# Replacements in an antibody against a dynein light chain

The surface covered by this antibody Fv was a helical face and its neighbouring loops on a vascular plant dynein light chain. It mixed nonpolar side chains with polar and charged ones.

Target sequence: MLEGKALIQDTDMPKRMQLQAMSCASQALDLFDVADCKNIAAHIKKEFDRRYGPGWQCVVGSNFGCFFTHREGTFIYFCLETLYFLIFKAAAAATPA

Starting antibody: VH: QVQLVQSGAEVKKPGASVKVSCKASGYILLNVLYNWMRQAPGQGLEWMGWIKVRNGKTTYADKFQGRVTFTLDTSISTAYMELSRLRSDDTAVYYCARAHIFINSFYLRKWGQGTLVTVSS VL: DVVMTQSPLSLPVTLGQPASISCRSSQSLYDEEVGDVLHWYLQKPGQSPQLLIYLASLRYWGVPDRFSGSGSGTDFTLKISRVEAEDVGVYYCMQELEFRVTFGQGTKLEIK

Co-folded model of the target and the binder:
């Protein structure tokens, strides 16, 4: 068993999309210094927008709290190296009853 | 942008050894494999093995077992490949490539520029 | 070792036409966790290889959508829907079952 695999914390993405999210994060770590969290997040968001359509959000850091509502099947939260990655599409505003 | 920069071309005589370096720019990543490949002139890619950064574990292709050694110097983010008892058919471009370990998989995303090693009398 | 066999080894194509490259393995490349551990690379003239497709069918980030991969088990295919001049080079399939790597022989794609 190989060590150092990505540690998925929570997700509702299909398995193939989870693999693509983790590969995108790995690519970002090849392109940017690990301290450059803003550019890492921007890269991931832009690549997901390009592949899956607009509206993707991405948060990258080593220590953050967040709370959000996401569209079904669009959420992943995982760790790679010392960074945590959060990728999702925001839910549409609720329609008043 | 992170790059893998390899040492310069080398000319060696049969029986000698060569040590090729592969330096990564940027932050030291622990959950990666450095793979080594070679490509003889006009030929396809040939895998030589890998070294795991986290624990230094190595795996060598059977063809090179006993002649090749991979090492790391993590303080300068550099991987090394040393091939001993060189023969003329070891003349090739040698590549390093880095991969994140990915569940039960890896794929070679970042490659160095290659190092030509020529073995001739 | 897993033997990887590519065909054709030479592939002249007309600009704008489709291209297809086959890769066969001597044993199944299926992994229960990630699927088929088969990857495709392009080596352009004078350059290092670059990743195109990973895990048989996933297009790597930044790779044009005219590239696609398919297949499973022992039979895999790389397709280019409309060949462009920048696609010239040698294409390799690579397997990494049990973290031991073998490459196919390569397919040289040329514009005729």
């Amino acid at each position: 068993m190989l060590e150092g695999k990505a540690l998925i914390q929570d997700t509702d993405m299909p398995k193939r999309m989870q693999l693509q999210a983790m590969s995108c994060a790995s690519q970002a770590l090849d392109l940017f210094d690990v301290a450059d969290c803003k550019n890492i997040a921007a890269h991931i968001k832009k690549e997901f927008d390009r592949r899956y359509g607009p509206g993707w959000q991405c948060v990258v850091g080593s220590n953050f709290g967040c709370f959000f509502t996401h569209r079904e099947g669009t959420f992943i939260y995982f760790c790679l190296e010392t960074l945590y990655f959060l990728i999702f599409k925001a839910a549409a505003a609720a329609t008043p009853a | 942008q992170v790059q893998l920069v390899q040492s310069g071309a080398e000319v060696k005589k049969p029986g000698a050894s060569v040590k090729v370096s592969c330096k990564a720019s940027g932050y030291i990543l622990l959950n990666v494999l450095y793979n080594w490949m070679r490509q003889a002139p006009g030929q396809g890619l040939e895998w030589m093995g890998w070294i795991k950064v986290r624990n230094g574990k190595t795996t060598y292709a059977d063809k090179f077992q006993g002649r090749v050694t991979f090492t790391l110097d993590t303080s300068i983010s550099t991987a090394y490949m040393e091939l001993s008892r060189l023969r003329s058919d070891d003349t090739a471009v040698y590549y390093c490539a880095r991969a994140h370990i990915f569940i039960n998989s890896f794929y070679l995303r970042k490659w160095g520029q290659g190092t030509l090693v020529t073995v001739s009398s | 070792d897993v033997v990887m066999t590519q065909s054709p080894l030479s592939l002249p194509v007309t600009l704008g036409q489709p291209a297809s490259i086959s890769c066969r393995s001597s044993q199944s490349l299926y992994d229960e966790e990630v699927g088929d551990v088969l990857h495709w690379y392009l080596q352009k003239p004078g350059q290092s290889p670059q990743l195109l497709i990973y895990l048989a069918s996933l297009r790597y980030w930044g790779v044009p959508d005219r590239f696609s991969g398919s297949g499973s088990g022992t039979d895999f295919t790389l397709k280019i829907s409309r060949v462009e001049a920048e696609d010239v080079g040698v294409y390799y399939c690579m397997q990494e079952l049990e973290f031991r790597v073998t490459f196919g022989q390569g397919t040289k794609l040329e514009i005729k």

All structures and outcomes here were computed rather than measured, and real binding may differ. Numbering is sequential along each chain. Antibody residues are marked heavy or light, and all others belong to the target. Each step modified the incumbent, the best design so far, and only predicted improvements were carried forward.

## Step 1: glycine in place of heavy Val32, tyrosine in place of light Leu58

Heavy Val32 grazed target Glu81, while light Leu58 lay against Arg16, Leu19 and Gln20. Benchmarked against the incumbent, the variant ranked lower for predicted binding.

Tyrosine kept leucine's partners, but glycine made no lasting contact, and the heavy Arg98 salt bridge to Asp30 disappeared. A looser loop or an awkwardly bulky ring could have been responsible.

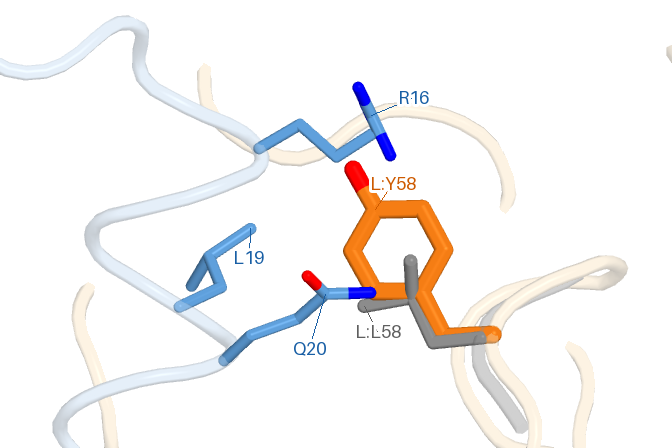
Tyrosine (orange) in place of light Leu58 (gray), with target Arg16, Leu19 and Gln20 (blue). Only one of the repeated predictions is pictured each time, with dashes for its possible hydrogen bonds; the text goes by what most predictions agree on, which may be fewer bonds.

## Step 2: isoleucine in place of heavy Phe102, leucine in place of heavy Ile103

In CDR-H3, the phenylalanine rested on target Met22 and Ser23, while its neighbour brushed Lys5, Leu19 and Met22. This mutant was classified as affinity-enhancing in the prediction and became the incumbent.

Both new side chains met Met22, and heavy His100 gained a hydrogen bond to Ser26. Together, they probably fitted the nonpolar methionine better.

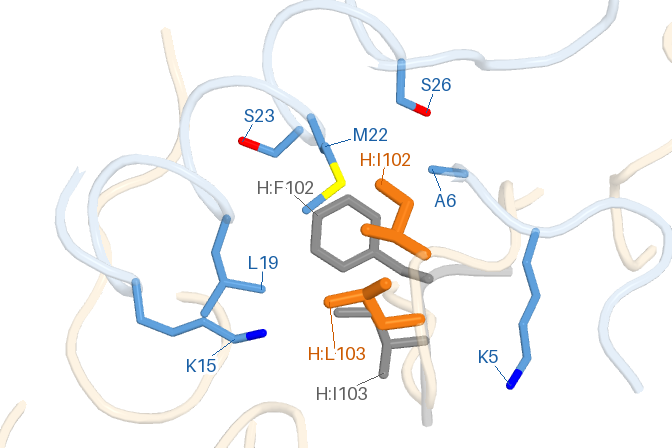
Isoleucine and leucine at heavy 102 and 103, near target Leu19, Met22 and Ser23.

## Step 3: aspartate in place of light Ser57

This CDR-L2 serine scarcely reached target Arg16. The replacement was predicted to stabilize the complex and was kept.

Aspartate formed a salt bridge with Arg16, so pairing opposite charges likely supplied the gain.

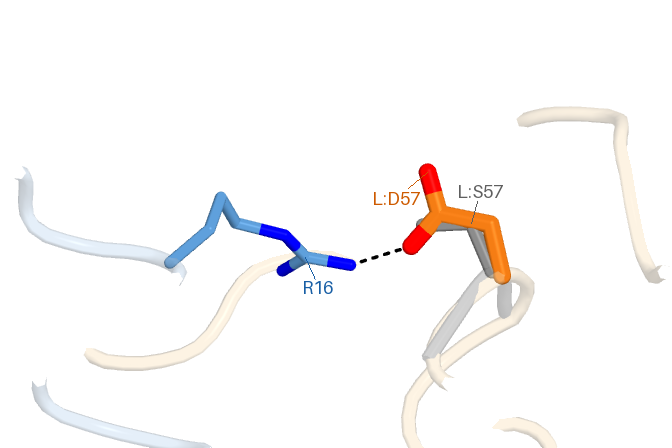
Aspartate in place of light Ser57, beside target Arg16.

## Step 4: isoleucine in place of heavy Leu30, leucine in place of heavy Arg54

Heavy Leu30 hydrogen-bonded to target Glu81 through its backbone; heavy Arg54, in CDR-H2, had no stable partner. Modelled binding resembled that of the incumbent.

Isoleucine preserved the bond, as backbone interactions often allow. The new leucine reached Glu3 without evident benefit.

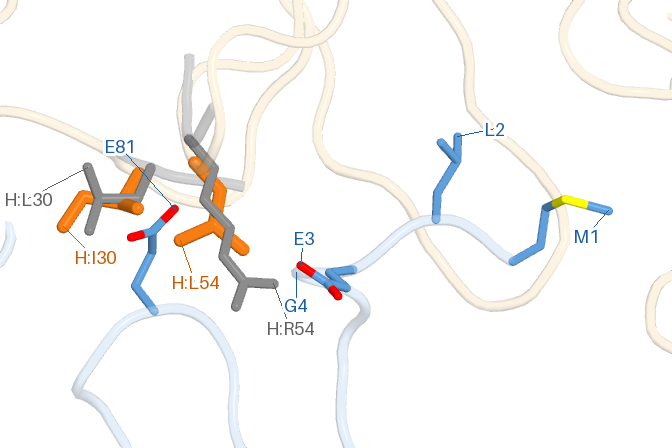
Isoleucine and leucine at heavy 30 and 54, near target Glu3 and Glu81.

## Step 5: methionine in place of heavy Ile28, aspartate in place of light Glu33

The isoleucine had no regular target contact, and the CDR-L1 glutamate only skimmed Lys15. The variant was expected to bind about as tightly as the incumbent.

Methionine also stayed unengaged. Aspartate made a backbone hydrogen bond to Lys15, perhaps offset by heavy-chain contacts lost at Met22, Asp30 and Asp33.

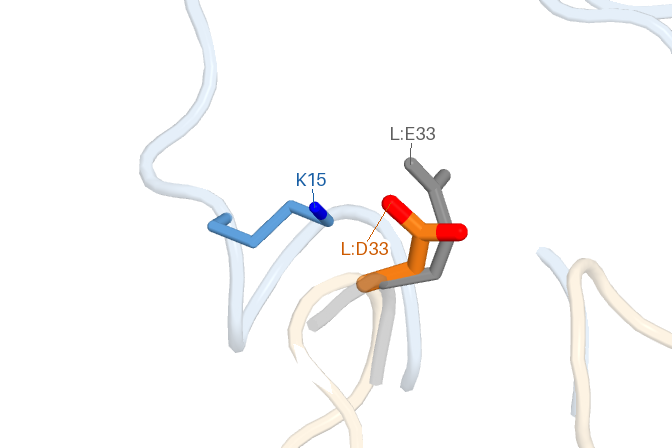
Aspartate in place of light Glu33, beside target Lys15.

## Step 6: leucine in place of heavy Tyr27

This CDR-H1 tyrosine leaned on target Asp33 and Val34. The leucine variant ranked level with the incumbent for computed binding.

Leucine covered both residues and made a backbone hydrogen bond to Asp33, suggesting that the aromatic ring was dispensable.

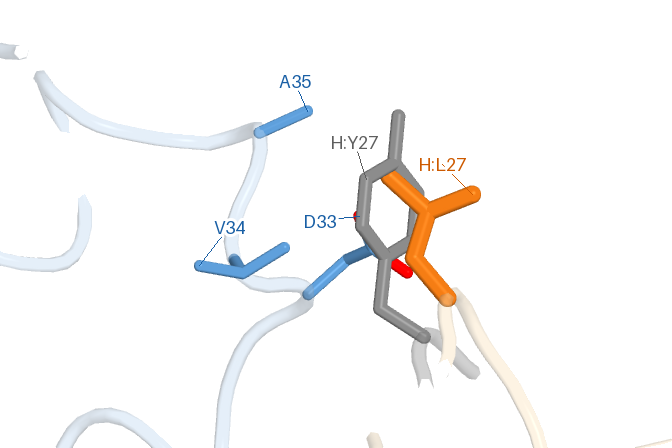
Leucine in place of heavy Tyr27, with target Asp33, Val34 and Ala35.

## Step 7: histidine in place of heavy Leu29, glutamine in place of heavy His100

Heavy Leu29 touched Glu81. Heavy His100 hydrogen-bonded to Ser26 and Glu81 and lay against target Leu29 and Leu80. The prediction classed the pair as affinity-neutral.

Glutamine retained the Glu81 bond and contact with Ser26 and Leu80. The new histidine touched target Leu29 and Glu81, apparently preserving overall coverage.

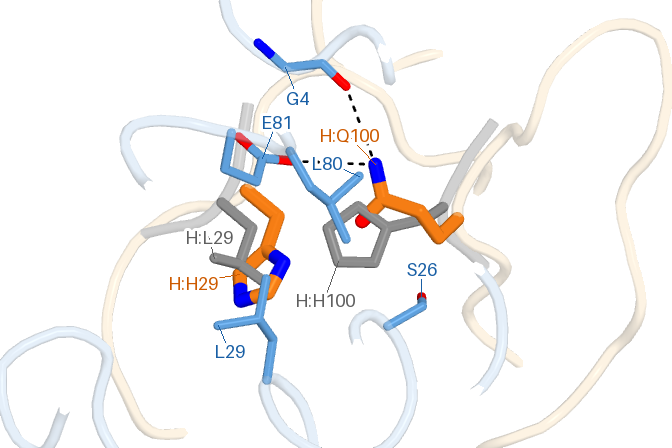
Histidine and glutamine at heavy 29 and 100, near target Ser26, Leu29 and Glu81.

## Step 8: arginine in place of heavy Gly26, asparagine in place of heavy Leu30

The glycine brushed target Asp33, and the leucine's backbone bonded to Glu81. The replacements left the modelled stability of the complex essentially unchanged.

Arginine found no lasting partner. Asparagine kept the backbone bond, again suggesting that this side chain mattered little.

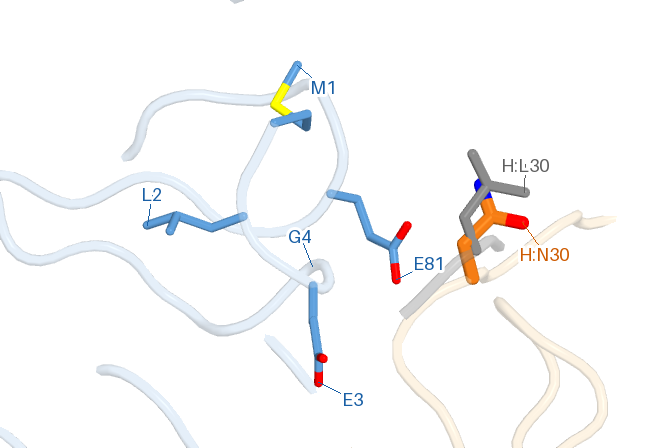
Asparagine in place of heavy Leu30, near target Gly4 and Glu81.

## Step 9: histidine in place of heavy Asn31, phenylalanine in place of heavy Arg54

The asparagine touched target Gly4 and made a backbone hydrogen bond to Glu81; the arginine was unengaged. Predicted binding stayed close to the incumbent's.

Histidine kept those contacts and added a bond to Glu81's backbone, while phenylalanine covered Glu3 and Gly4. The contacts did not explain the lack of gain.

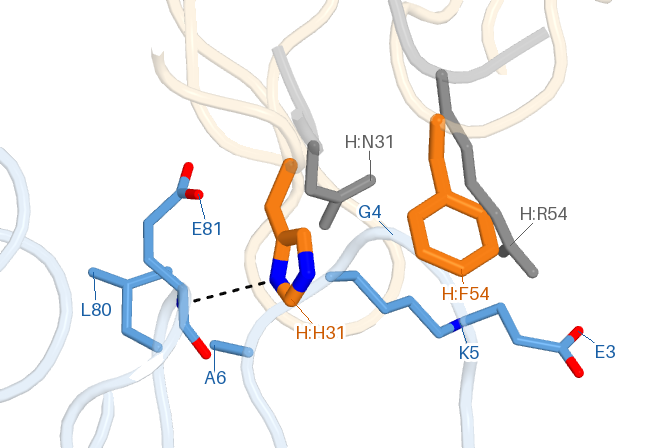
Histidine and phenylalanine at heavy 31 and 54, near target Glu3, Gly4 and Glu81.

## Step 10: isoleucine in place of light Tyr54, threonine in place of light Tyr60

Light Tyr54, in the framework, hydrogen-bonded to Ser23. Light Tyr60 rested on Gln27 and made a backbone bond to Arg51. The variant was predicted to bind about as tightly as the incumbent.

The backbone bond survived, but isoleucine only grazed Ser23. Heavy Arg109 picked up Ser23 and Gln27, possibly compensating.

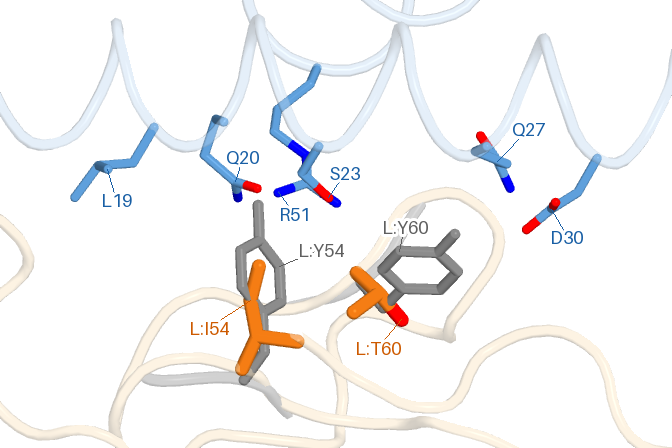
Isoleucine and threonine at light 54 and 60, near target Ser23, Gln27 and Arg51.

## Step 11: serine in place of heavy Arg98, aspartate in place of light Glu33

The arginine formed a salt bridge with target Asp30; the glutamate skimmed Lys15. Against the incumbent, the variant ranked about equally for predicted binding.

Serine lost the bridge, and aspartate again made a backbone bond to Lys15. Either the bridge contributed little or the effects cancelled.

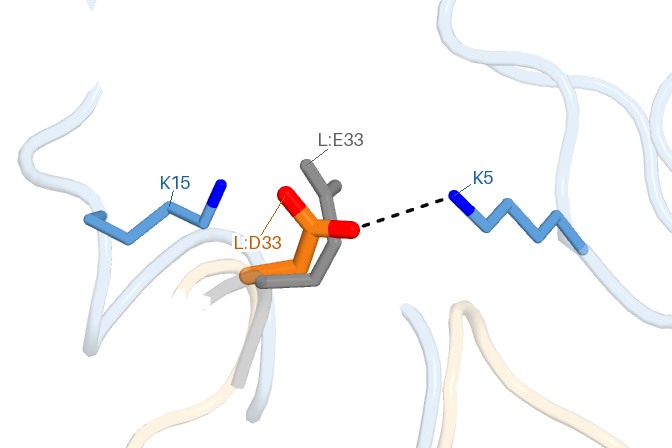
Aspartate in place of light Glu33, with target Lys5 and Lys15.

## Step 12: threonine in place of heavy Asn31, histidine in place of light Tyr60

The asparagine contacted target Gly4 and Glu81, and the tyrosine Gln27 and Arg51. The computed classification was affinity-reducing.

Threonine added a hydrogen bond to Glu81, while histidine lost Gln27. That loss had been tolerated in step 10, so the cause remained unclear.

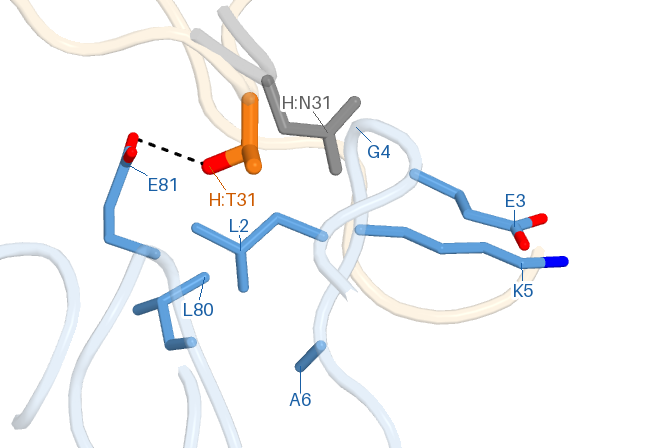
Threonine in place of heavy Asn31, near target Gly4 and Glu81.

## Step 13: leucine in place of heavy Ile28, alanine in place of heavy Arg109

The isoleucine lacked a partner; the CDR-H3 arginine touched target Ser26 and formed a salt bridge with Asp30. The pair was predicted to stabilize the complex and was carried forward.

Leucine remained unengaged and alanine hardly reached Asp30, but heavy His100 traded its Glu81 hydrogen bond for bonds to Asp30 and Ser26's backbone. Removing bulk may have let it settle better, although neither replacement was tested alone.

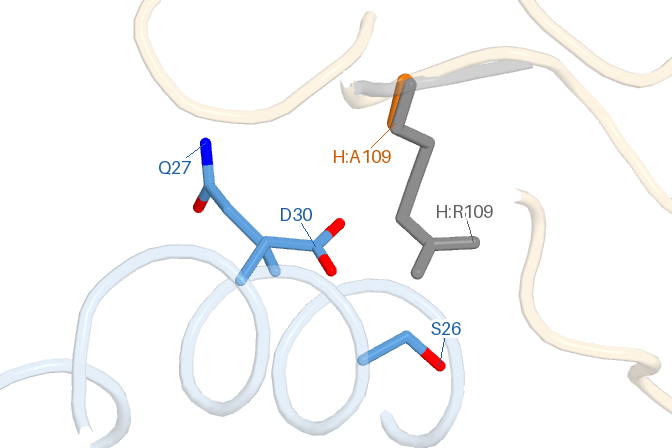
Alanine in place of heavy Arg109, with target Ser26, Gln27 and Asp30.

## Step 14: glutamine in place of heavy Ile101, leucine in place of light Trp61

The isoleucine grazed target Gly4, Lys5 and Ala6. The tryptophan nestled among Gln20, Cys24, Gln27, Glu47, Phe48, Arg51 and Tyr52 and hydrogen-bonded to Ser23. Predicted binding trailed that of the incumbent.

Leucine contacted only His43, and glutamine brushed Leu7. Losing the broad indole ring between the helices was the likeliest cause, though it was not isolated.

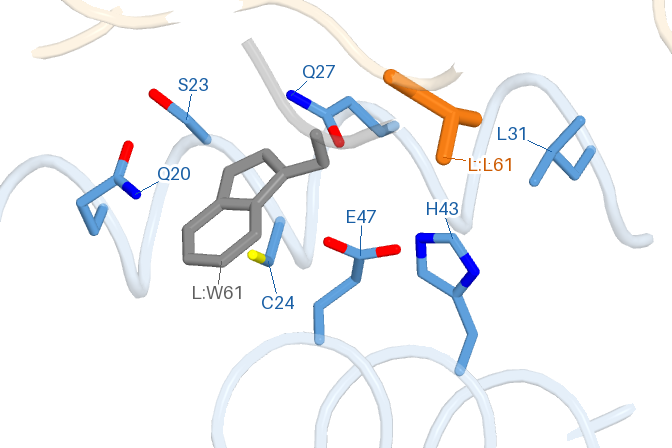
Leucine in place of light Trp61, with target Ser23, Gln27, His43 and Glu47.

## Step 15: leucine in place of heavy Asn31, glutamine in place of light Tyr60

The asparagine now bonded to target Gly4's backbone as well as Glu81; the tyrosine still met Gln27 and Arg51. The variant was expected to bind less tightly than the incumbent.

Nonpolar leucine gave up the Gly4 hydrogen bond, and glutamine lost contact with Gln27. Either loss might have contributed.

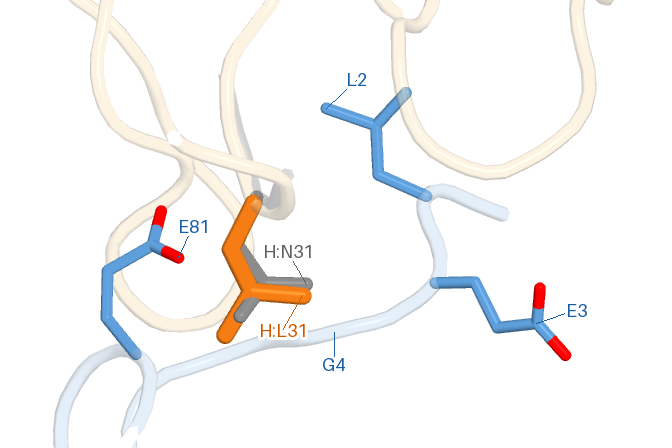
Leucine in place of heavy Asn31, near target Gly4 and Glu81.

## Step 16: glutamate in place of light Leu58

The leucine lay against target Arg16 and Gln20. The glutamate variant ranked below the incumbent for predicted binding.

Glutamate gained a salt bridge to Arg16 and a hydrogen bond to Gln20, but light Val34 lost its backbone bond to Arg16. Partly burying a charge may have cost more than the new bonds returned. Together with step 1, this suggested a preference for moderate nonpolar bulk.

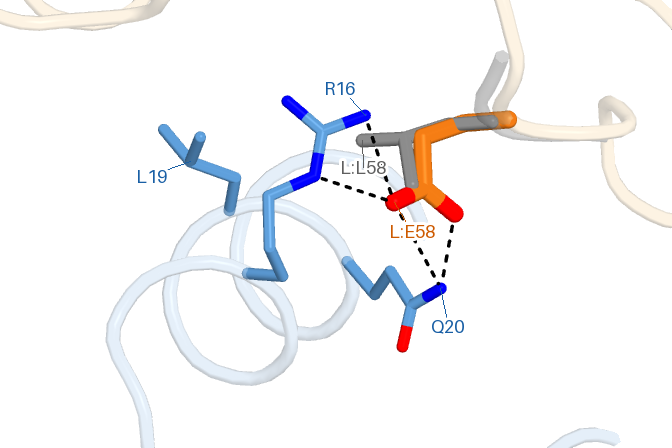
Glutamate in place of light Leu58, with target Arg16, Leu19 and Gln20.

## The resulting design and the target's preferences

Best design: VH: QVQLVQSGAEVKKPGASVKVSCKASGYLLLNVLYNWMRQAPGQGLEWMGWIKVRNGKTTYADKFQGRVTFTLDTSISTAYMELSRLRSDDTAVYYCARAHIILNSFYLAKWGQGTLVTVSS VL: DVVMTQSPLSLPVTLGQPASISCRSSQSLYDEEVGDVLHWYLQKPGQSPQLLIYLADLRYWGVPDRFSGSGSGTDFTLKISRVEAEDVGVYYCMQELEFRVTFGQGTKLEIK

It carried heavy Leu28, Ile102, Leu103 and Ala109, plus light Asp57. Its interface was confidently modelled, and it ranked far above the start for predicted binding.

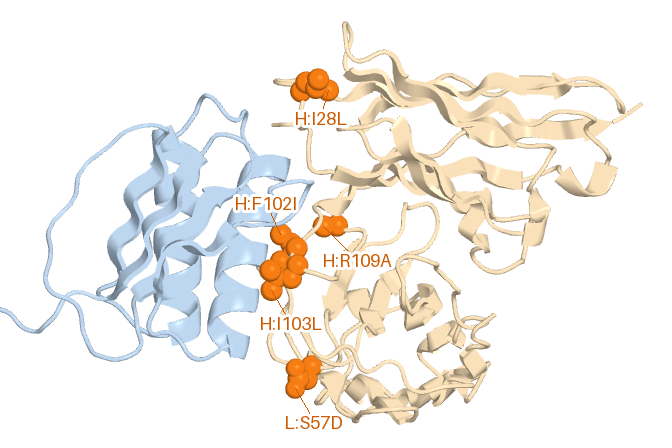
The final complex, with the target pale blue, the antibody pale orange and changed side chains as orange spheres.

On the light chain, the predictions favored tryptophan at 61 between the target's helices, aspartate at 57 opposite Arg16, and leucine at 58. On the heavy chain, they favored aliphatic side chains at 102 and 103 against Met22, asparagine or histidine at 31 beside Gly4 and Glu81, and, alongside leucine at 28, a small residue at 109 near Asp30. Heavy 27, 30 and 54 tolerated the alternatives tried.

The predictions argued against glutamate at light 58 and, from paired replacements only, against tyrosine there, glycine at heavy 32, shrinking light Trp61, or changing heavy Asn31 and light Tyr60 together. A new salt bridge did not guarantee a predicted gain; its value appeared to depend on the surrounding fit.